Designing a minibinder for a bacterial DUF3127 protein

A tyrosine stands among arginines and a phenylalanine on the strands of the target, a bacterial DUF3127 domain-containing protein. A helical minibinder of 66 residues lies across this site. Plausible as they may seem, the structures and binding effects described here are computed, not measured.

Target sequence: MYELSGTVKQIFEEKTFGSGFNVREFVVTTEADKYPQDICLQCVKEKVEMVNQLKEGEKVKVSFDLRGREYQGRYFVNLNAWKVESAGAGSDSSNNGDEPPPFDPSDEILDEEPPF

Starting binder: SNEMERYYDILKEDPEYKEKVPDVTEDMEFFYGNVARNGKADPAMEKFILDKLRPLIAEYEKEKAS

In silico complex, binder last:
């Protein structure tokens, strides 16, 4: 699982494709001392609601997956965000229902999970 | 792109054909995400997906004509 933290720089309008596939993109400027990066992430389907609750300038921590495919010898990637947490803004998360059980490690097992 | 979306919509609504292309849905969703990012269809993605869909839609039409 991947995470990044930063400040929401831009939020794009939702787009709908085909018979109802919704996508909404947003840009986070990463927290870095010298070389902040503007990373565009997208939420799809029901996860779009997480973006609907964001504001430009909000500090966030974003959990995302890398979705990658190859077509005709060219490689493409989408950054699919599945969790956005407010950081430092103090606003409570909007409870859109945490149905995705992004299963973070239960500590159930183990003493020493391998660190890889 | 209109052709690809039409073929996909036809096949995914037929339960018998929906199971014949389990990862075409993933290709279509990836394509849509890429169009959202870039503002237009990538020709290599579209060709790849159409190459998967065209034989299936031809088989579908032949079976529905009989």
């Amino acid at each position: 699982m991947y995470e990044l933290s930063g400040t929401v720089k831009q939020i794009f309008e939702e787009k709908t494709f085909g018979s109802g596939f919704n996508v909404r993109e947003f840009v986070v400027t990463t927290e870095a001392d010298k070389y902040p990066q503007d990373i565009c992430l997208q939420c799809v389907k029901e996860k779009v609601e997480m973006v609907n609750q964001l504001k430009e300038g909000e500090k966030v921590k974003v959990s995302f997956d890398l979705r990658g495919r190859e077509y005709q010898g060219r490689y493409f990637v989408n950054l699919n965000a599945w969790k956005v947490e407010s950081a430092g803004a103090g606003s409570d998360s909007s409870n859109n229902g945490d149905e995705p059980p992004p299963f973070d490690p239960s500590d159930e097992i183990l003493d020493e999970e391998p660190p890889f | 792109s209109n052709e690809m979306e039409r073929y996909y919509d036809i096949l995914k609504e037929d339960p018998e054909y929906k199971e014949k292309v389990p990862d075409v849905t993933e290709d279509m969703e990836f394509f849509y995400g890429n169009v959202a990012r870039n503002g237009k269809a990538d020709p290599a993605m579209e060709k790849f997906i159409l190459d998967k869909l065209r034989p299936l839609i031809a088989e579908y039409e032949k079976e529905k004509a009989s």

Every change is made in the binder, and each step is compared with the parent sequence, the best design up to that point.

1. What do G33V and A44D do? The binder's G33 makes a backbone hydrogen bond to target Q42, while its A44 rests against target Y71 and Q72. Predicted affinity rises, and both changes are kept. The valine packs against target V23, Q42 and N78, probably filling space that glycine leaves empty. The aspartate retains alanine's contacts and adds a salt bridge to target R74. Either change could account for the gain.

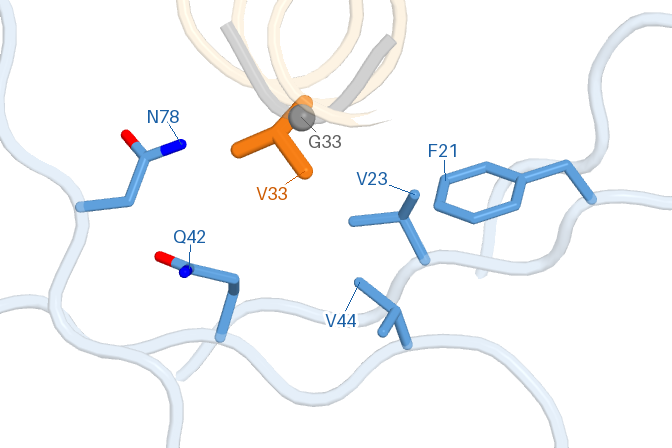
G33V near target V23, Q42 and N78, with the old side chain gray, the new one orange and target residues blue. Only one of the repeated predictions is pictured each time, with dashes for its possible hydrogen bonds; a bond that most other predictions lack is treated as absent in the text.

2. How do E26I, F30R, D42M and F48R fare together? The binder's E26 and D42 form salt bridges with target R69 and R74, F30 lies on target R67–R69 and F76–N78, and F48 touches target Y71. The modelled interface deteriorates sharply, leaving no reliable placement for the binder. Removing two acids and adding two arginines plausibly sets up repulsion from this arginine-rich surface.

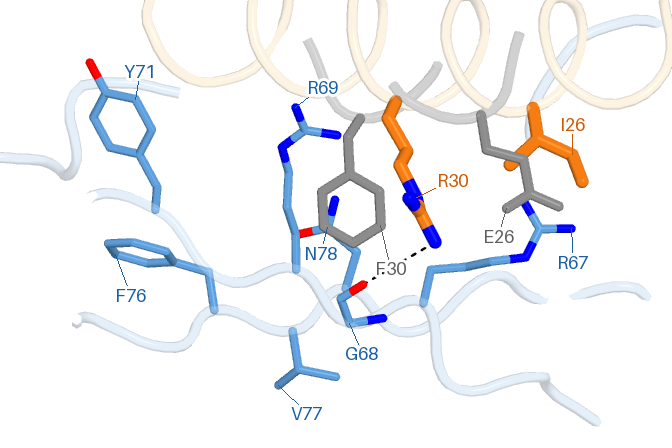
F30R and E26I beside target R67, R69 and F76.

3. What about F30E, R37M, M45Y and F48E? Besides the two phenylalanines, this replaces binder R37, paired with target E25, and binder M45, which meets target Y71 and F76. Predicted affinity falls steeply, and the binding arrangement becomes uncertain. Losing the broad ring contact at position 30 is a suspect here too, though neither step isolates it.

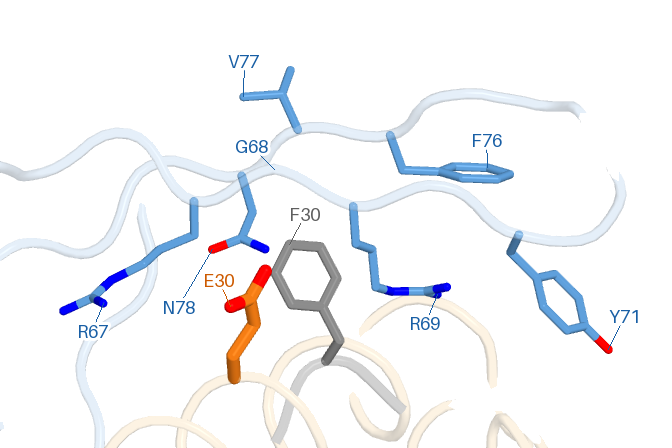
F30E among target R67, R69, F76 and N78.

4. What follows from E29R and A36P? Binder E29 touches target F21 and pairs with target K45. Binder A36 sits against target F17 and V23, its backbone hydrogen-bonded to target K15. There is a large fall in predicted affinity, with no dependable model of the complex. Arginine would face a like charge, and proline may distort the binder's third helix.

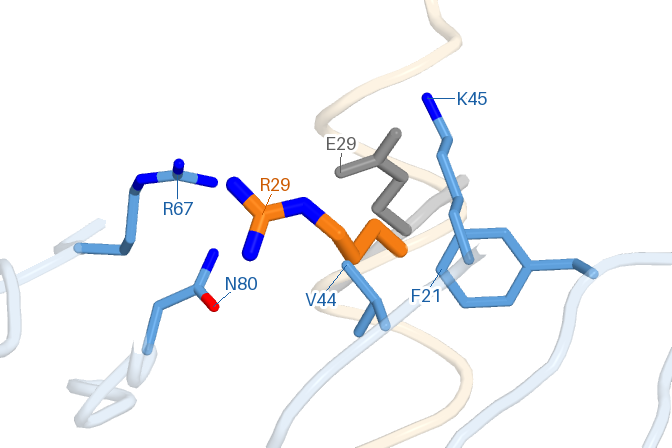
E29R near target F21 and K45, overlaid on the parent's pose.

5. What happens with V33I and A36R? Binder V33 and A36, a helical turn apart, both touch target V23. The modelled interface deteriorates badly, and the binder finds no convincing position. Two larger side chains may crowd this spot, and the arginine would also bring positive charge near target K15.

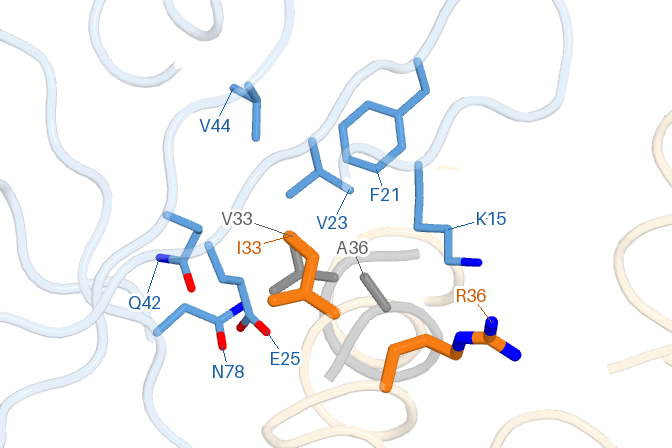
V33I and A36R by target K15, V23 and Q42.

6. How does the binder respond to D42T and D44L? Both aspartates pair with target R74; D42 also touches target F76, and D44 target Y71 and Q72. Predicted affinity falls. The threonine makes no lasting contact, while the leucine packs against target Y71, R74 and F76. That packing apparently cannot replace two salt bridges, and binder E26 and D27 also lose their links to target R69 and Y71, respectively.

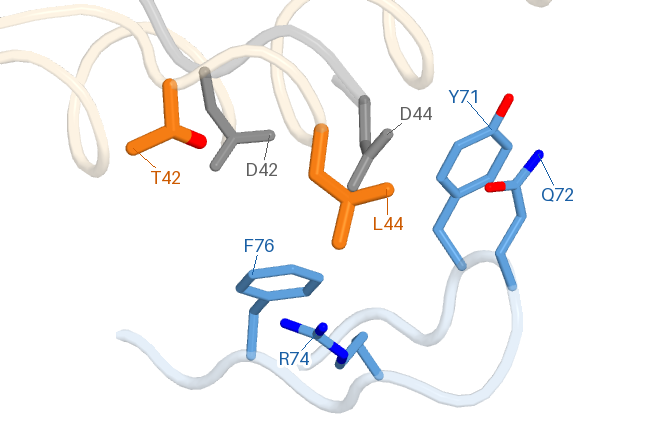
D44L and D42T beside target Y71, R74 and F76.

7. Where do E26K, E29M, Y32F and R37L lead? The binder's E26, E29 and R37 pair with target R69, K45 and E25, respectively, and its Y32 lies against target F17 and F21. Predicted affinity falls a long way, and no trustworthy complex emerges. Giving up three salt bridges seems a likelier cause than losing the tyrosine's hydroxyl, but the effects cannot be separated.

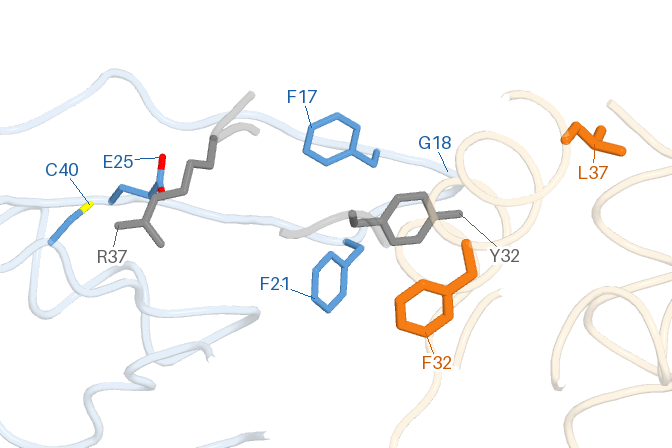
Y32F and R37L with target F17, F21 and E25, overlaid on the parent's pose.

8. What is the effect of E5N and D42A? Binder E5 only grazes target G18, whereas binder D42 engages target R74 and F76. The modelled interface deteriorates greatly. The asparagine has no stable partner, and the alanine just brushes target F76. The missing salt bridge probably matters, although the contacts do not explain why this loss exceeds that of step 6.

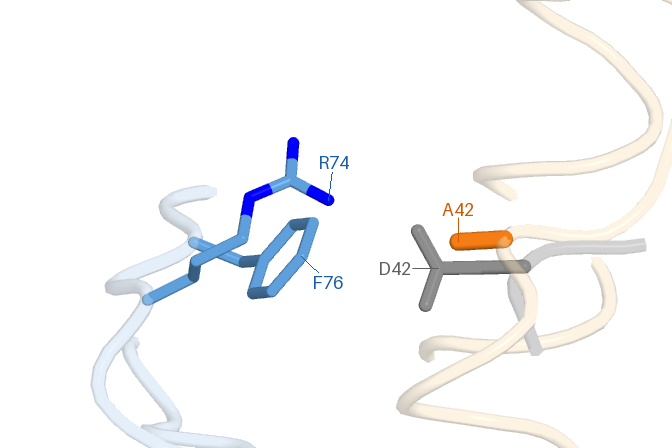
D42A next to target R74 and F76.

9. What does M45I do on its own? The methionine, in the binder's fourth helix, packs against target Y71 and F76. The modelled interface improves, and this variant becomes the parent sequence. Isoleucine touches the same two rings, and binder F30 now reaches target Y71 as well. The shorter, branched side chain may let this aromatic cluster settle more closely.

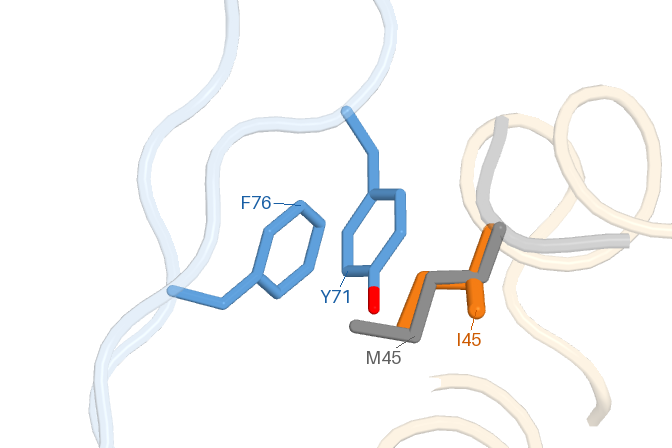
M45I against target Y71 and F76.

10. How do E29W, R37K, D42Q and D44S work out? Binder E29 pairs with target K45, and both aspartates with target R74. Binder R37 now bonds to target E25, Q42 and N78. Predicted affinity falls heavily, and the binder's location is left unresolved. Three acids disappear at once, and lysine may be unable to reproduce arginine's spread of hydrogen bonds.

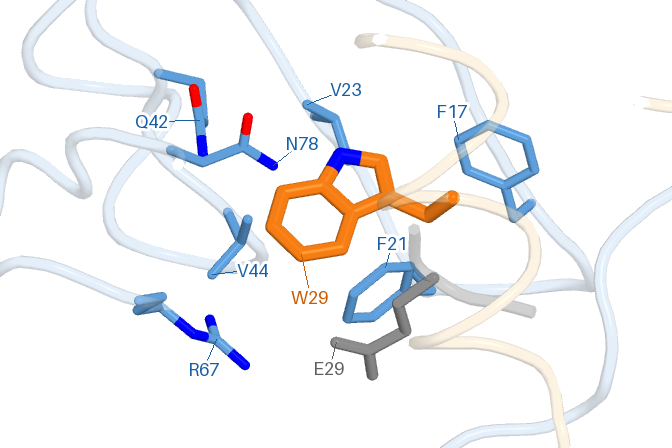
E29W near target F17, F21 and V44.

11. What comes of A36M alone? The binder's alanine lies against target F17 and V23, with a backbone hydrogen bond to target K15. The modelled interface deteriorates severely. Methionine touches target K15 and V23 but loses the hydrogen bond and the F17 contact. Binder E5 and Y8 move onto target F17, while binder E26 and D27 lose contacts with target R69 and Y71, respectively. The extra bulk seems to shift the whole binder, which also fits the arginine result in step 5.

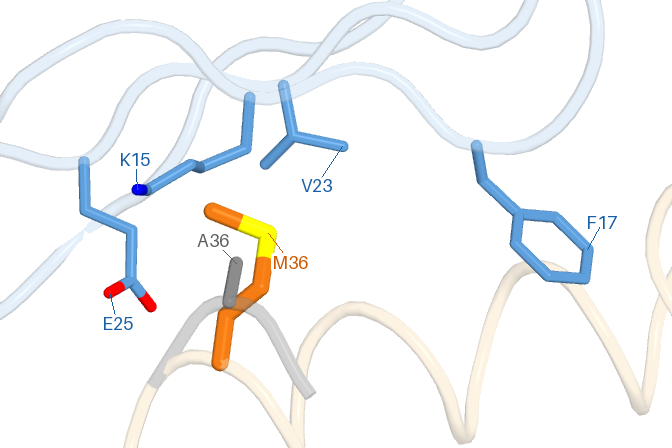
A36M among target K15, F17 and V23.

12. What results from E29D, V33D, V35D and D44T? Binder E29 and D44 pair with target K45 and R74, while binder V33 and V35 cover target V23 and F17. A steep fall in predicted affinity follows, with no credible fit between the chains. Pressing charged aspartates onto nonpolar surface is probably costly, and threonine cannot form the salt bridge.

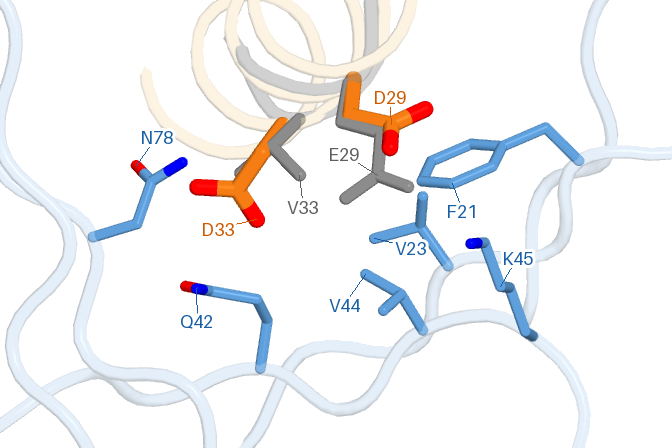
V33D and E29D near target F21, V23 and K45, overlaid on the parent's pose.

13. What difference does D44E make? The binder's aspartate touches target Y71 and Q72 and forms a salt bridge with target R74. Predicted affinity falls. Glutamate touches all three, but the salt bridge is gone. One extra methylene apparently carries the charge out of position, so length seems to matter as well as charge.

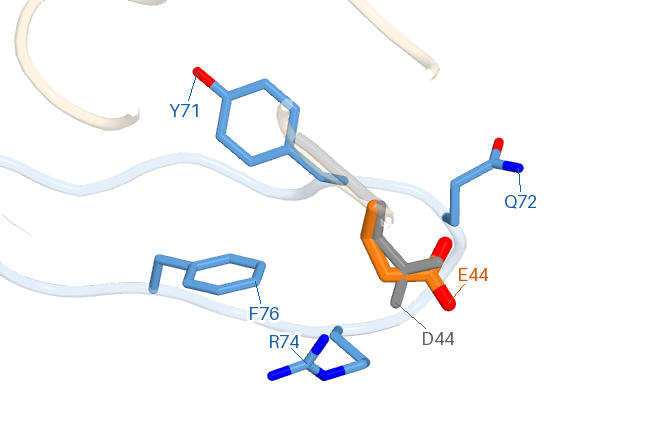
D44E beside target Y71, Q72 and R74.

14. How about V33A with V35M? Binder V33 packs against target V23, Q42 and N78, and binder V35 against target F17. The modelled interface deteriorates. Methionine keeps the F17 contact, but alanine, like the original glycine, offers only a backbone hydrogen bond to target Q42. Lost packing is the likely cost, despite new contacts elsewhere with target G18, S19 and F21.

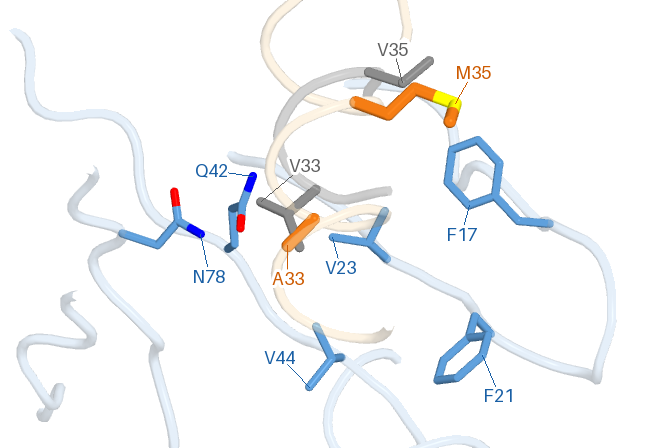
V33A and V35M by target F17, V23 and Q42.

15. What does the single change Y32R bring? The binder's tyrosine rests on target F17 and F21. Predicted affinity falls drastically, and the complex can no longer be modelled with confidence. Arginine can stack on aromatic rings, but here it seems a poor substitute for tyrosine's broad, uncharged face.

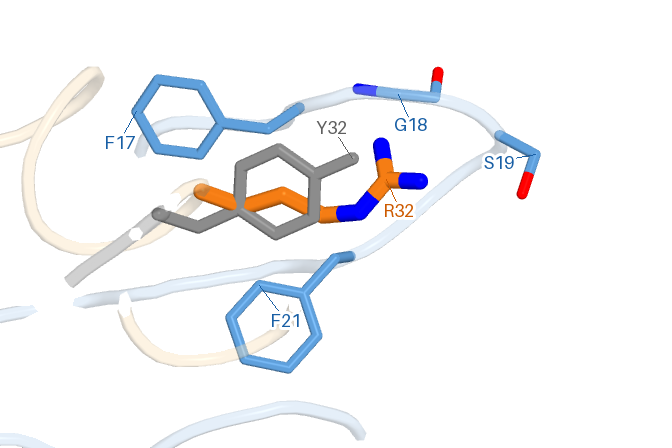
Y32R with target F17 and F21, overlaid on the parent's pose.

16. What do Y8E, F31L, I45M and F48E do together? Binder Y8 and F31 have no persistent target contacts, I45 touches target Y71 and F76, and F48 touches target Y71. Predicted affinity rises, and all four changes are kept. Binder E8 packs on target G18 and hydrogen-bonds to target S19. Binder E48 keeps the Y71 contact and hydrogen-bonds to target Q72, despite the like charge of target E70 nearby. Binder L31 makes no steady contact, the restored M45 meets the same rings, and binder D23 replaces E26 in pairing with target R69. The new polar bonds may explain the gain, but no change is isolated. F48E also appears in step 3, which suggests that its companions drive that loss.

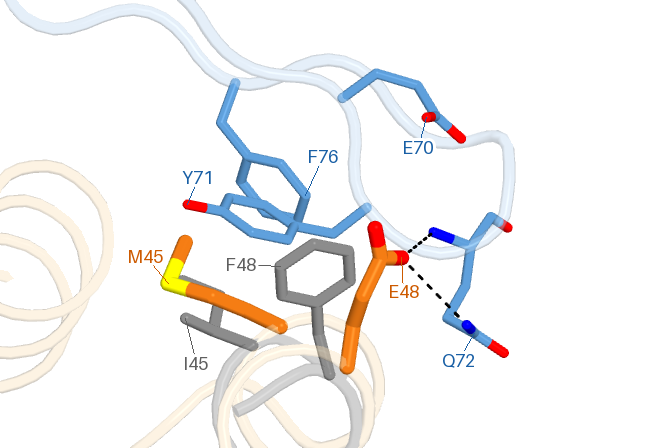
F48E and I45M beside target E70, Y71, Q72 and F76.

The design from step 16 is the best overall, with a confidently modelled interface and predicted affinity far above the start. It carries Y8E, F31L, G33V, A44D and F48E.

Final binder: SNEMERYEDILKEDPEYKEKVPDVTEDMEFLYVNVARNGKADPDMEKEILDKLRPLIAEYEKEKAS

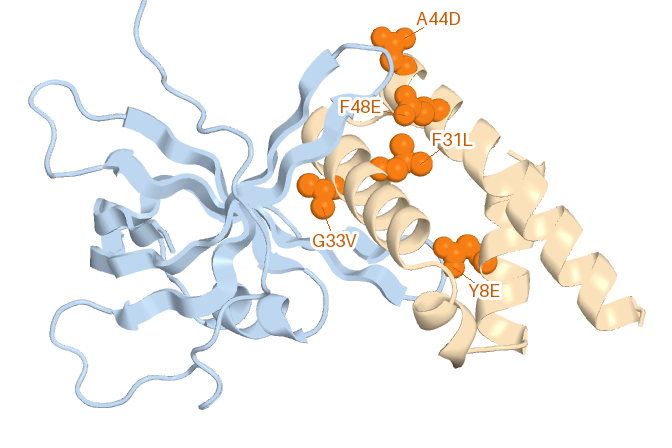
The final complex, with the target pale blue, the binder pale orange and side chains that differ from the start as orange spheres.

What does this target want from a binder? The predictions favor close nonpolar packing along the third helix: phenylalanine at binder position 30, tyrosine at 32, valines at 33 and 35, and a small alanine at 36. The single changes at 32 and 36 give the clearest evidence. Methionine or isoleucine at 45 suits target Y71 and F76, with isoleucine ahead in the only direct comparison.

Around this core, the predictions favor matched charges: binder D23 and D27 for target R69, E29 for target K45, R37 for target E25, and short aspartates at 42 and 44 for target R74. Glutamates at binder positions 8 and 48 supply hydrogen bonds at the edges. Much of this rests on combined changes, but the models argue against bulk at 36, charged replacements in the nonpolar core, a longer acid at 44, and stripping away the acids that face the target's basic residues.